Substitutions at the interface of a minibinder and a glyoxalase superfamily protein

The target is a Glyoxalase/Bleomycin resistance/Dioxygenase superfamily protein.

Target sequence: MTAMNKISISSTFLPHTDPDASLAFYRDALGFEIRNDVGRGTMRWITVGPAGQPDVSIVLYPPAVDPGVTDDERRTIAEMMAKGTYATIVLSSPDVDAAFASVEATGADVVQEPVDQPYGIRDCAFRDPAGNTVRINQQP

Starting binder sequence: MTKQEALDEATDIIRQLKEAAGSMPRAFFEQIKLGTLAWYAKEIFGSDSPEMIARLDRIVERRLQ

The predicted pose of the binder on its target:
């Protein structure tokens, strides 16, 4: 009956480049609440998440901040971010077409309009201001 | 930026983090603190080794007393 090692998703980290732009995308385009906003300039740590999932957060953070990251690695990370190959998050919506229309209306960068994928899921995708891929799929 | 500016920024951010501590999970607090100290230790001392991170932590704590 009881699982001895219950594990749940608590948070994930996504980099920003322009923290104000990233905040605006997650708050204004996606409708997430702001839970914390600490720091200044580009050394800024912004916690967001949907109001209906108070225990799950995205932390928007300065890229390449971990101890031991070299200058070369920092440059590579920035290049991958600009190219859209660094980070991805997958979200879901009860109505992906309505969500897409709402997000697109804010001027967000569209990667993929809603389509029915061959694997049976309807989804769309955006690029956030830091180049992260934000995919939104249709809830069953 | 100058080393003094970097120290002032690190101190300000840690102060903000401590003020926000009651509104975040402890793990977030520690992760943000580590990232902040590592970044500024590299700027101030040229190294983000554990020893230099701990050194900056002590300096910042003293300034915040």
């Amino acid at each position: 009956m009881t699982a001895m090692n219950k594990i749940s998703i608590s948070s994930t980290f996504l980099p920003h480049t322009d923290p104000d732009a990233s905040l605006a995308f997650y708050r204004d385009a996606l409708g997430f609440e702001i839970r914390n906003d600490v720091g200044r300039g580009t050394m800024r740590w912004i916690t967001v998440g949907p109001a209906g999932q108070p225990d799950v957060s995205i932390v928007l953070y300065p890229p390449a901040v971990d101890p031991g990251v070299t200058d070369d690695e920092r440059r590579t990370i920035a290049e991958m971010m600009a190219k859209g190959t660094y980070a991805t998050i997958v979200l879901s919506s009860p109505d992906v077409d309505a969500a897409f229309a709402s997000v697109e209306a804010t001027g967000a960068d569209v990667v993929q309009e809603p389509v029915d994928q061959p694997y049976g899921i309807r989804d769309c995708a955006f690029r956030d201001p830091a180049g992260n891929t934000v995919r939104i799929n249709q809830q069953p | 930026m100058t080393k003094q500016e970097a120290l002032d920024e690190a101190t300000d951010i840690i102060r903000q983090l401590k003020e926000a501590a009651g509104s975040m999970p402890r793990a977030f607090f520690e992760q943000i603190k580590l990232g902040t100290l590592a970044w500024y230790a590299k700027e101030i001392f040229g190294s983000d080794s554990p020893e230099m991170i701990a050194r900056l932590d002590r300096i910042v704590e003293r300034r915040l007393q």

All structures and outcomes described here are computed, and no experiment supports these predictions of binding.

The first step applies I13T+L34Y to the starting binder, the initial baseline, and predicted affinity falls sharply. Ile13, in helix 1, lies against the target's Gly39, Arg40 and Met43, whereas the smaller, polar threonine reaches only Gly39. In helix 2, Leu34 rests on target Pro67, but tyrosine finds no stable partner. Either loss of nonpolar contact could be responsible, and the pair is discarded.

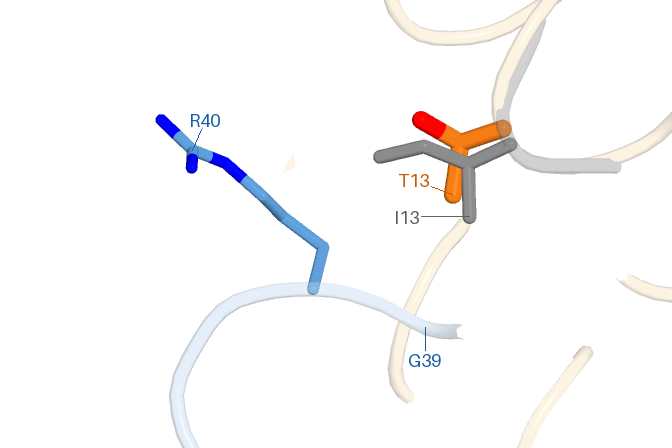
I13T beside target Gly39 and Arg40, with the old binder overlaid on the new pose, the old side chain gray, the new one orange and target residues blue. Each close-up shows one of several predicted models, with close polar atoms joined by dashes; the text follows the consensus of the predictions, so the two can differ.

With K42E+D48I, the binder is far less likely to bind, by the model. Lys42, in helix 2, forms a salt bridge with target Asp71 and a hydrogen bond to the Val69 backbone. Glutamate loses both and sets a negative charge near Asp71. Isoleucine at loop position 48 still touches target Pro67, but cannot make the aspartate's hydrogen bond to the Gly68 backbone. Both changes plausibly loosen the hold on this target loop, and neither is kept.

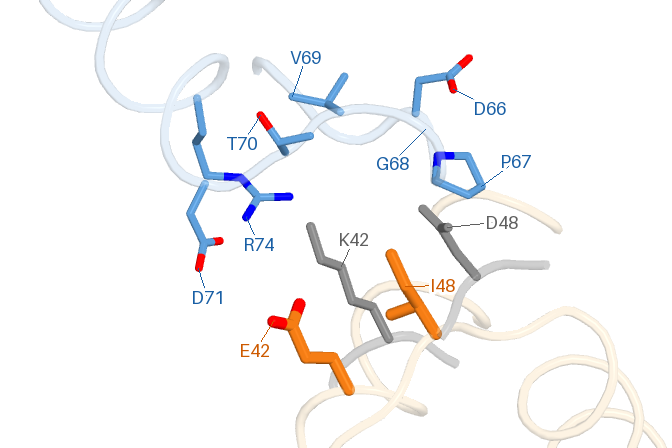
K42E+D48I with the target stretch from Asp66 to Asp71, and Arg74.

F28A underperforms badly in silico and is rejected. From helix 2, Phe28 covers the target's strand residues Ser11, Thr47, Ser57 and Val59. With alanine, the binder adopts another pose, in which position 28 touches Trp45 instead. A methyl group is presumably too small to anchor the helix on this patch.

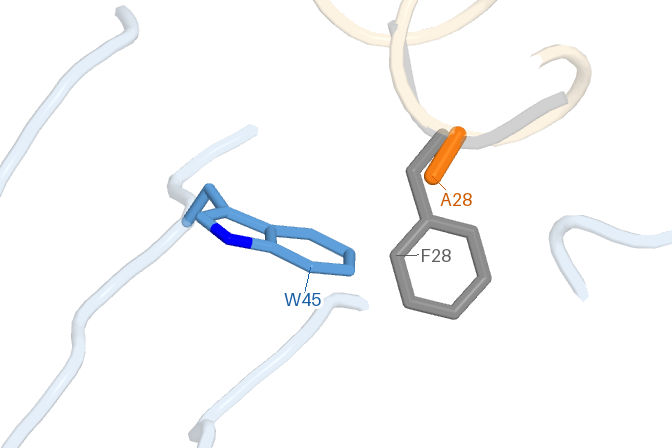
F28A and target Trp45, with the old binder superimposed on the new pose.

I32E+A38Y brings a steep fall in predicted affinity. In the baseline, which stands, these helix 2 residues sit against target Trp45 and Pro67, respectively. The variant has no reliable pose, so its contacts cannot be interpreted. A charge against the tryptophan and a bulky ring in place of alanine are both possible causes.

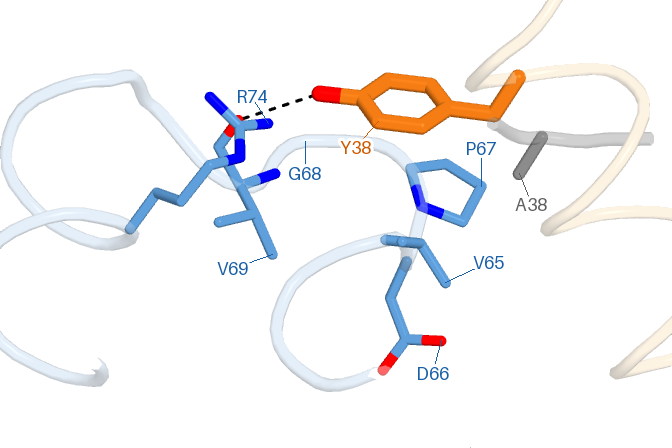
A38Y with target residues Val65 to Val69 and Arg74.

The next step, W39R+Y40F, underperforms in silico and is set aside. Binder Trp39, in helix 2, spans the target's Met43, Val65 and Arg74. Arginine retains only Met43 and brings its positive charge close to Arg74, probably a poor exchange for a broad aromatic surface. Position 40 touches Met43 with or without its hydroxyl, though a contribution from Y40F cannot be excluded.

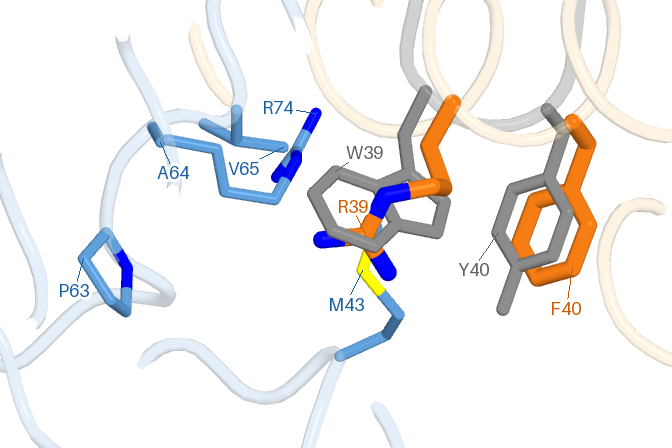
W39R+Y40F among target Met43, Pro63, Ala64, Val65 and Arg74.

D12E+D48E makes the binder less likely to bind, by the model, and is dropped. Both substitutions lengthen an acidic side chain by one carbon. In helix 1, Asp12 forms a salt bridge with target Arg40, which glutamate hardly reaches, while Glu48 preserves the contacts with target Pro67 and Gly68. The lost bridge is the more visible explanation, although the two effects are not separated.

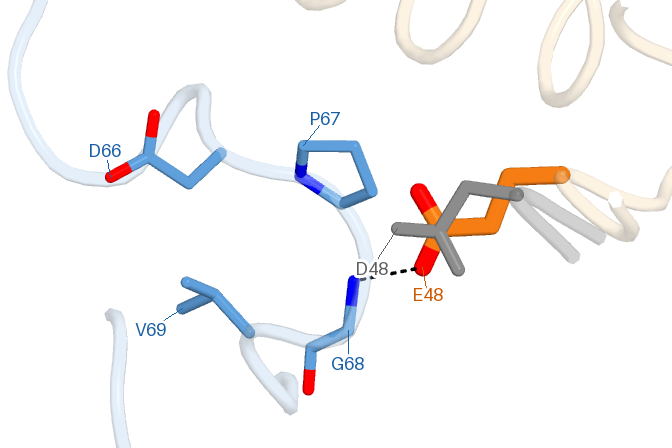
D48E beside the target loop from Asp66 to Val69.

R26E leaves predicted affinity essentially unchanged, and the baseline keeps its arginine. Neither side chain at this helix 2 position makes a lasting contact with the target, which probably explains why the charge reversal is tolerated.

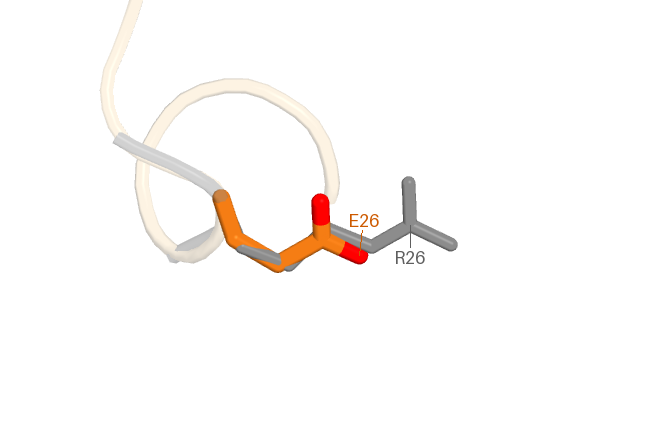
R26E, with no target residue near enough to be drawn.

G35Q+D57E outperforms the baseline in silico and replaces it. Gly35, in helix 2, only grazes the target's Trp45 and Val65. Glutamine reaches across, lying against Val65 and hydrogen bonding to Trp45 and Asp66, as suits an amide that can both donate and accept. Binder Thr36 meanwhile loses its own bond to Trp45. Position 57, in helix 3, has no persistent target contact before or after, so the glutamine is the likelier source of the gain.

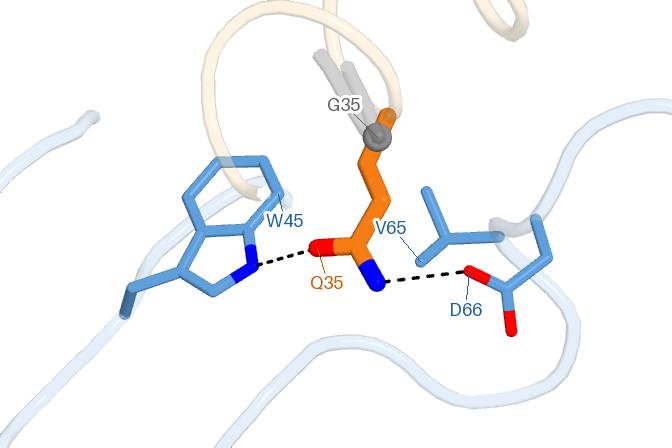
G35Q with target Trp45, Val65 and Asp66.

Predicted affinity falls with Q35G+M52E, which is not retained. Restoring glycine removes the hydrogen bonds to target Trp45 and Asp66, while position 52, in helix 3, engages the target as neither methionine nor glutamate. Since Glu57 is still present, the result strengthens the case for Gln35.

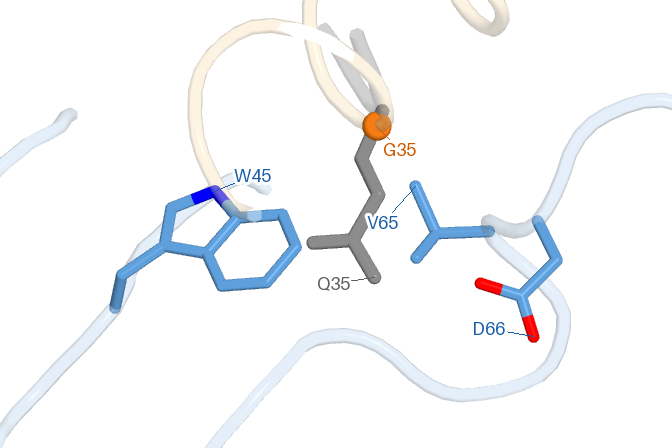
Q35G facing target Trp45, Val65 and Asp66.

K42G+M52E performs about as well as the baseline in silico and is not adopted. In this baseline, binder Lys42 bonds to the target's Val69 backbone but no longer pairs with Asp71. Glycine gives up that bond and also removes a positive charge near target Arg74, effects that may cancel. Glu52 again makes no stable contact, and its apparent harmlessness here suggests that the previous loss came from removing Gln35.

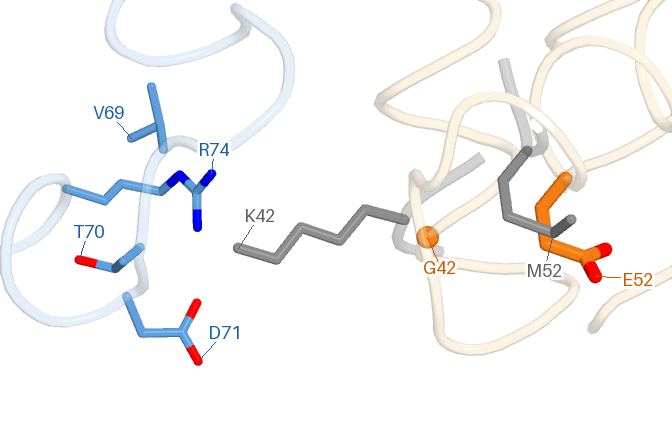
K42G+M52E, with target Val69, Thr70, Asp71 and Arg74.

F28M raises predicted affinity and enters the baseline. By this stage, binder Phe28 rests only on target Val59, whereas methionine reaches both Val59 and Thr47. Its flexible chain may follow the strand surface better than a rigid ring, while supplying the nonpolar bulk that alanine lacks.

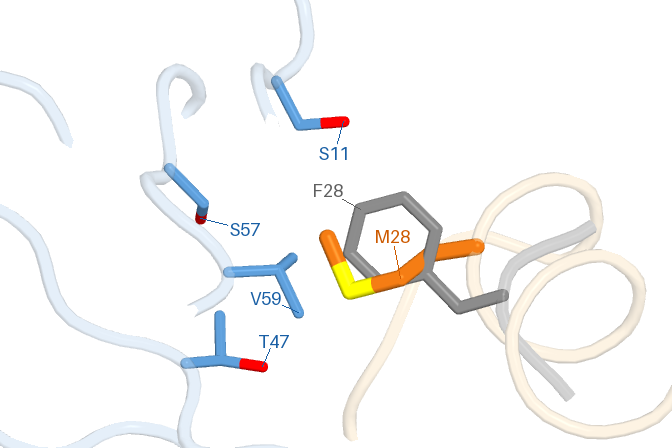
F28M over target Ser11, Thr47, Ser57 and Val59.

With I14M+S23A, the binder is more likely to bind, by the model, and both substitutions are carried forward. Position 14, in helix 1, has no regular target contact in either form. At loop position 23, alanine gives up serine's side-chain hydrogen bond to target Asn36 but keeps the backbone one. Elsewhere, binder Ile13 gains contact with target Trp45, and Gln35 with target Tyr61. The helices may settle slightly differently, but the contacts at the substituted positions do not explain the gain.

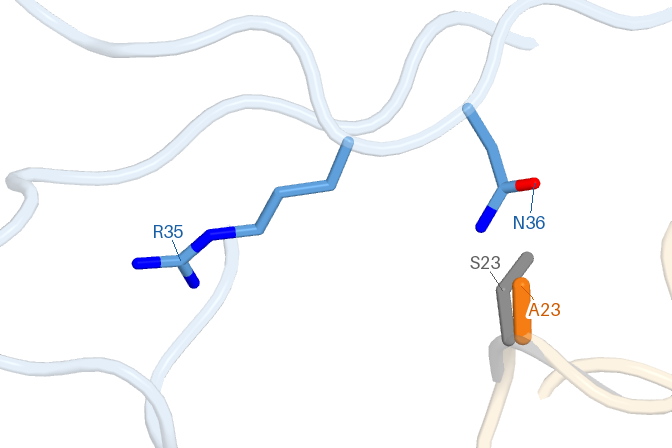
S23A next to target Arg35 and Asn36.

T36I underperforms by a wide margin in silico and is discarded. Binder Thr36, in helix 2, only brushes target Trp45. Isoleucine instead meets target Gly39 and Met43, and the whole binder takes a different pose. The larger, nonpolar side chain may be incompatible with the earlier arrangement, so a light contact need not mean room for growth.

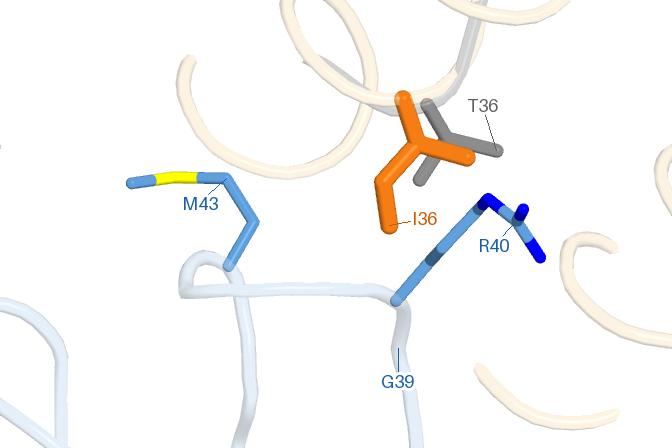
T36I with target Gly39, Arg40 and Met43, the old binder overlaid on the new pose.

I13Y+Q35V leaves the binder much less likely to bind, by the model, and is rejected. Tyr13 hydrogen bonds to target Trp45 and the Met43 backbone and touches Val38, but loses isoleucine's contact with Arg40. Val35 still meets target Trp45 and Val65, yet lacks glutamine's hydrogen bonds and its reach to Phe13 and Tyr61. Binder Gln31 also loses a bond to target Asp66. The tyrosine's new bonds apparently fail to offset these losses, and its bulk may itself be harmful.

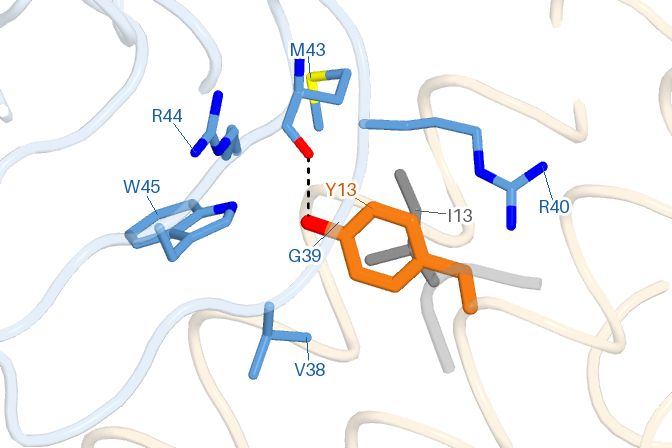
I13Y among target Val38, Gly39, Arg40, Met43, Arg44 and Trp45.

Predicted affinity falls with A20F+W39M, so the baseline holds. Phenylalanine at position 20, in helix 1, presses on target Asn36 and Val38, which alanine scarcely touches, but the backbone bond from binder Ala23 to Asn36 disappears. Met39 keeps tryptophan's contacts with target Met43 and Val65 but not Arg74. Crowding near Asn36 or the loss of a flat ring beside the arginine could each account for the decline.

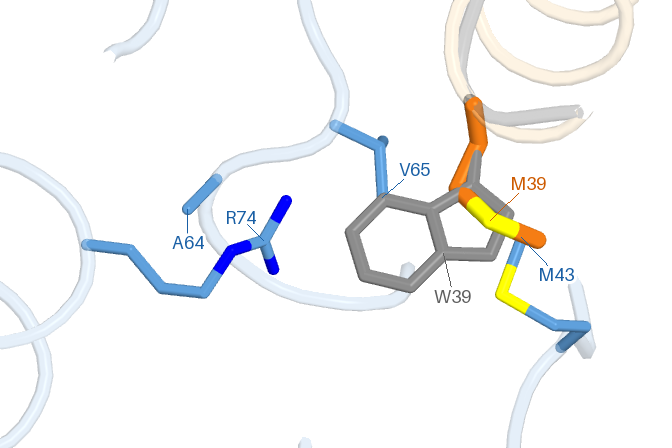
W39M with target Met43, Ala64, Val65 and Arg74.

M28A+Q31E strongly underperforms in silico and is not kept. Met28 leaves target Thr47 and Val59, and its helix 2 neighbor Gln31 leaves target Phe13 and Asp66. In the altered pose, both replacements touch target Met43, and Ala28 also meets Trp45. This echoes F28A and suggests that the anchor is again lost, although Glu31 could also be repelled by Asp66.

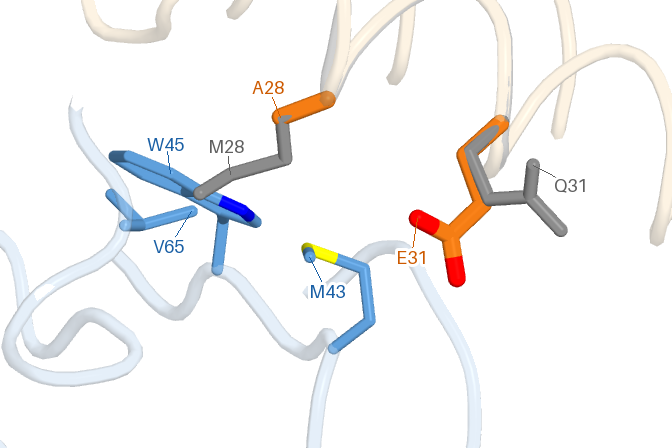
M28A+Q31E with target Met43, Trp45 and Val65, the old binder superimposed on the new pose.

Y40F+D48E lowers predicted affinity and is dropped. Phe40 still touches target Met43, and Glu48 still engages target Pro67 and Gly68, so the local contacts offer no explanation. The losses lie elsewhere: binder Ile13, Lys42 and Ile53 part from target Arg40, Val69 and Pro67, respectively. Each substitution has appeared in an earlier unfavorable pair, but neither is tested alone.

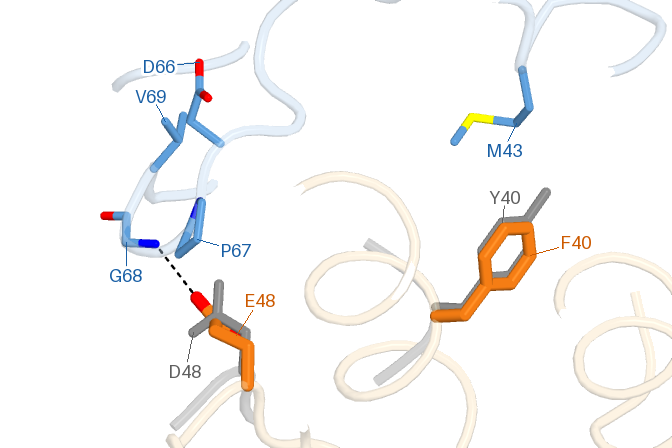
Y40F+D48E with target Met43 and the loop from Asp66 to Val69.

The best design overall carries I14M+S23A+F28M+G35Q+D57E. Its modelled interface is confident, and it far outperforms the starting binder in silico.

Final binder sequence: MTKQEALDEATDIMRQLKEAAGAMPRAMFEQIKLQTLAWYAKEIFGSDSPEMIARLERIVERRLQ

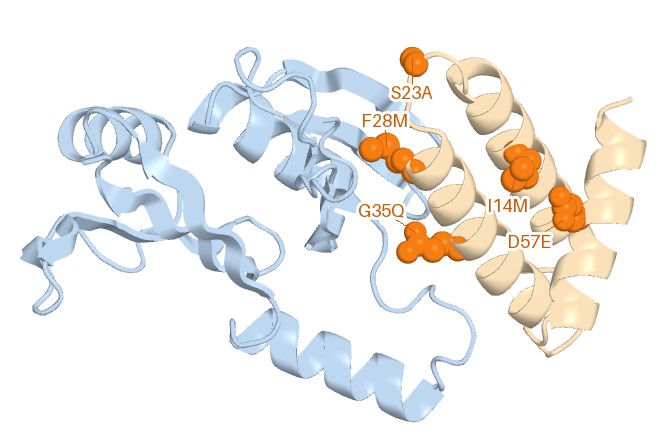
The final complex, with the target pale blue, the binder pale orange and side chains that differ from the start as orange spheres.

Against this target, the predictions favor an interface carried mainly by helix 2. The clearest preference is for a sizeable nonpolar side chain at binder position 28, over target Thr47 and Val59, with methionine preferred to phenylalanine. Position 35 favors glutamine, which hydrogen bonds to target Trp45 and Asp66 while lying against Phe13, Tyr61 and Val65. Evidence from paired substitutions also supports binder Ile32 on target Trp45, Gln31 beside Asp66, and Trp39 across Met43, Val65 and Arg74.

At the edges, the favored designs hold target Arg40 with a short acid, Asp12, and an aliphatic side chain, Ile13. They surround target Pro67 with the binder's Leu34, Ala38, Ile53 and Asp48, the last bonding to the Gly68 backbone. Binder positions 26 and 52 appear tolerant of glutamate, and Lys42 seems dispensable in the later baseline. The predictions argue against alanine at position 28 and isoleucine at 36 and, more tentatively, against shortening Gln35, placing tyrosine at 13, 34 or 38, burying an acid against target Trp45, or introducing like charges beside target Asp71 and Arg74.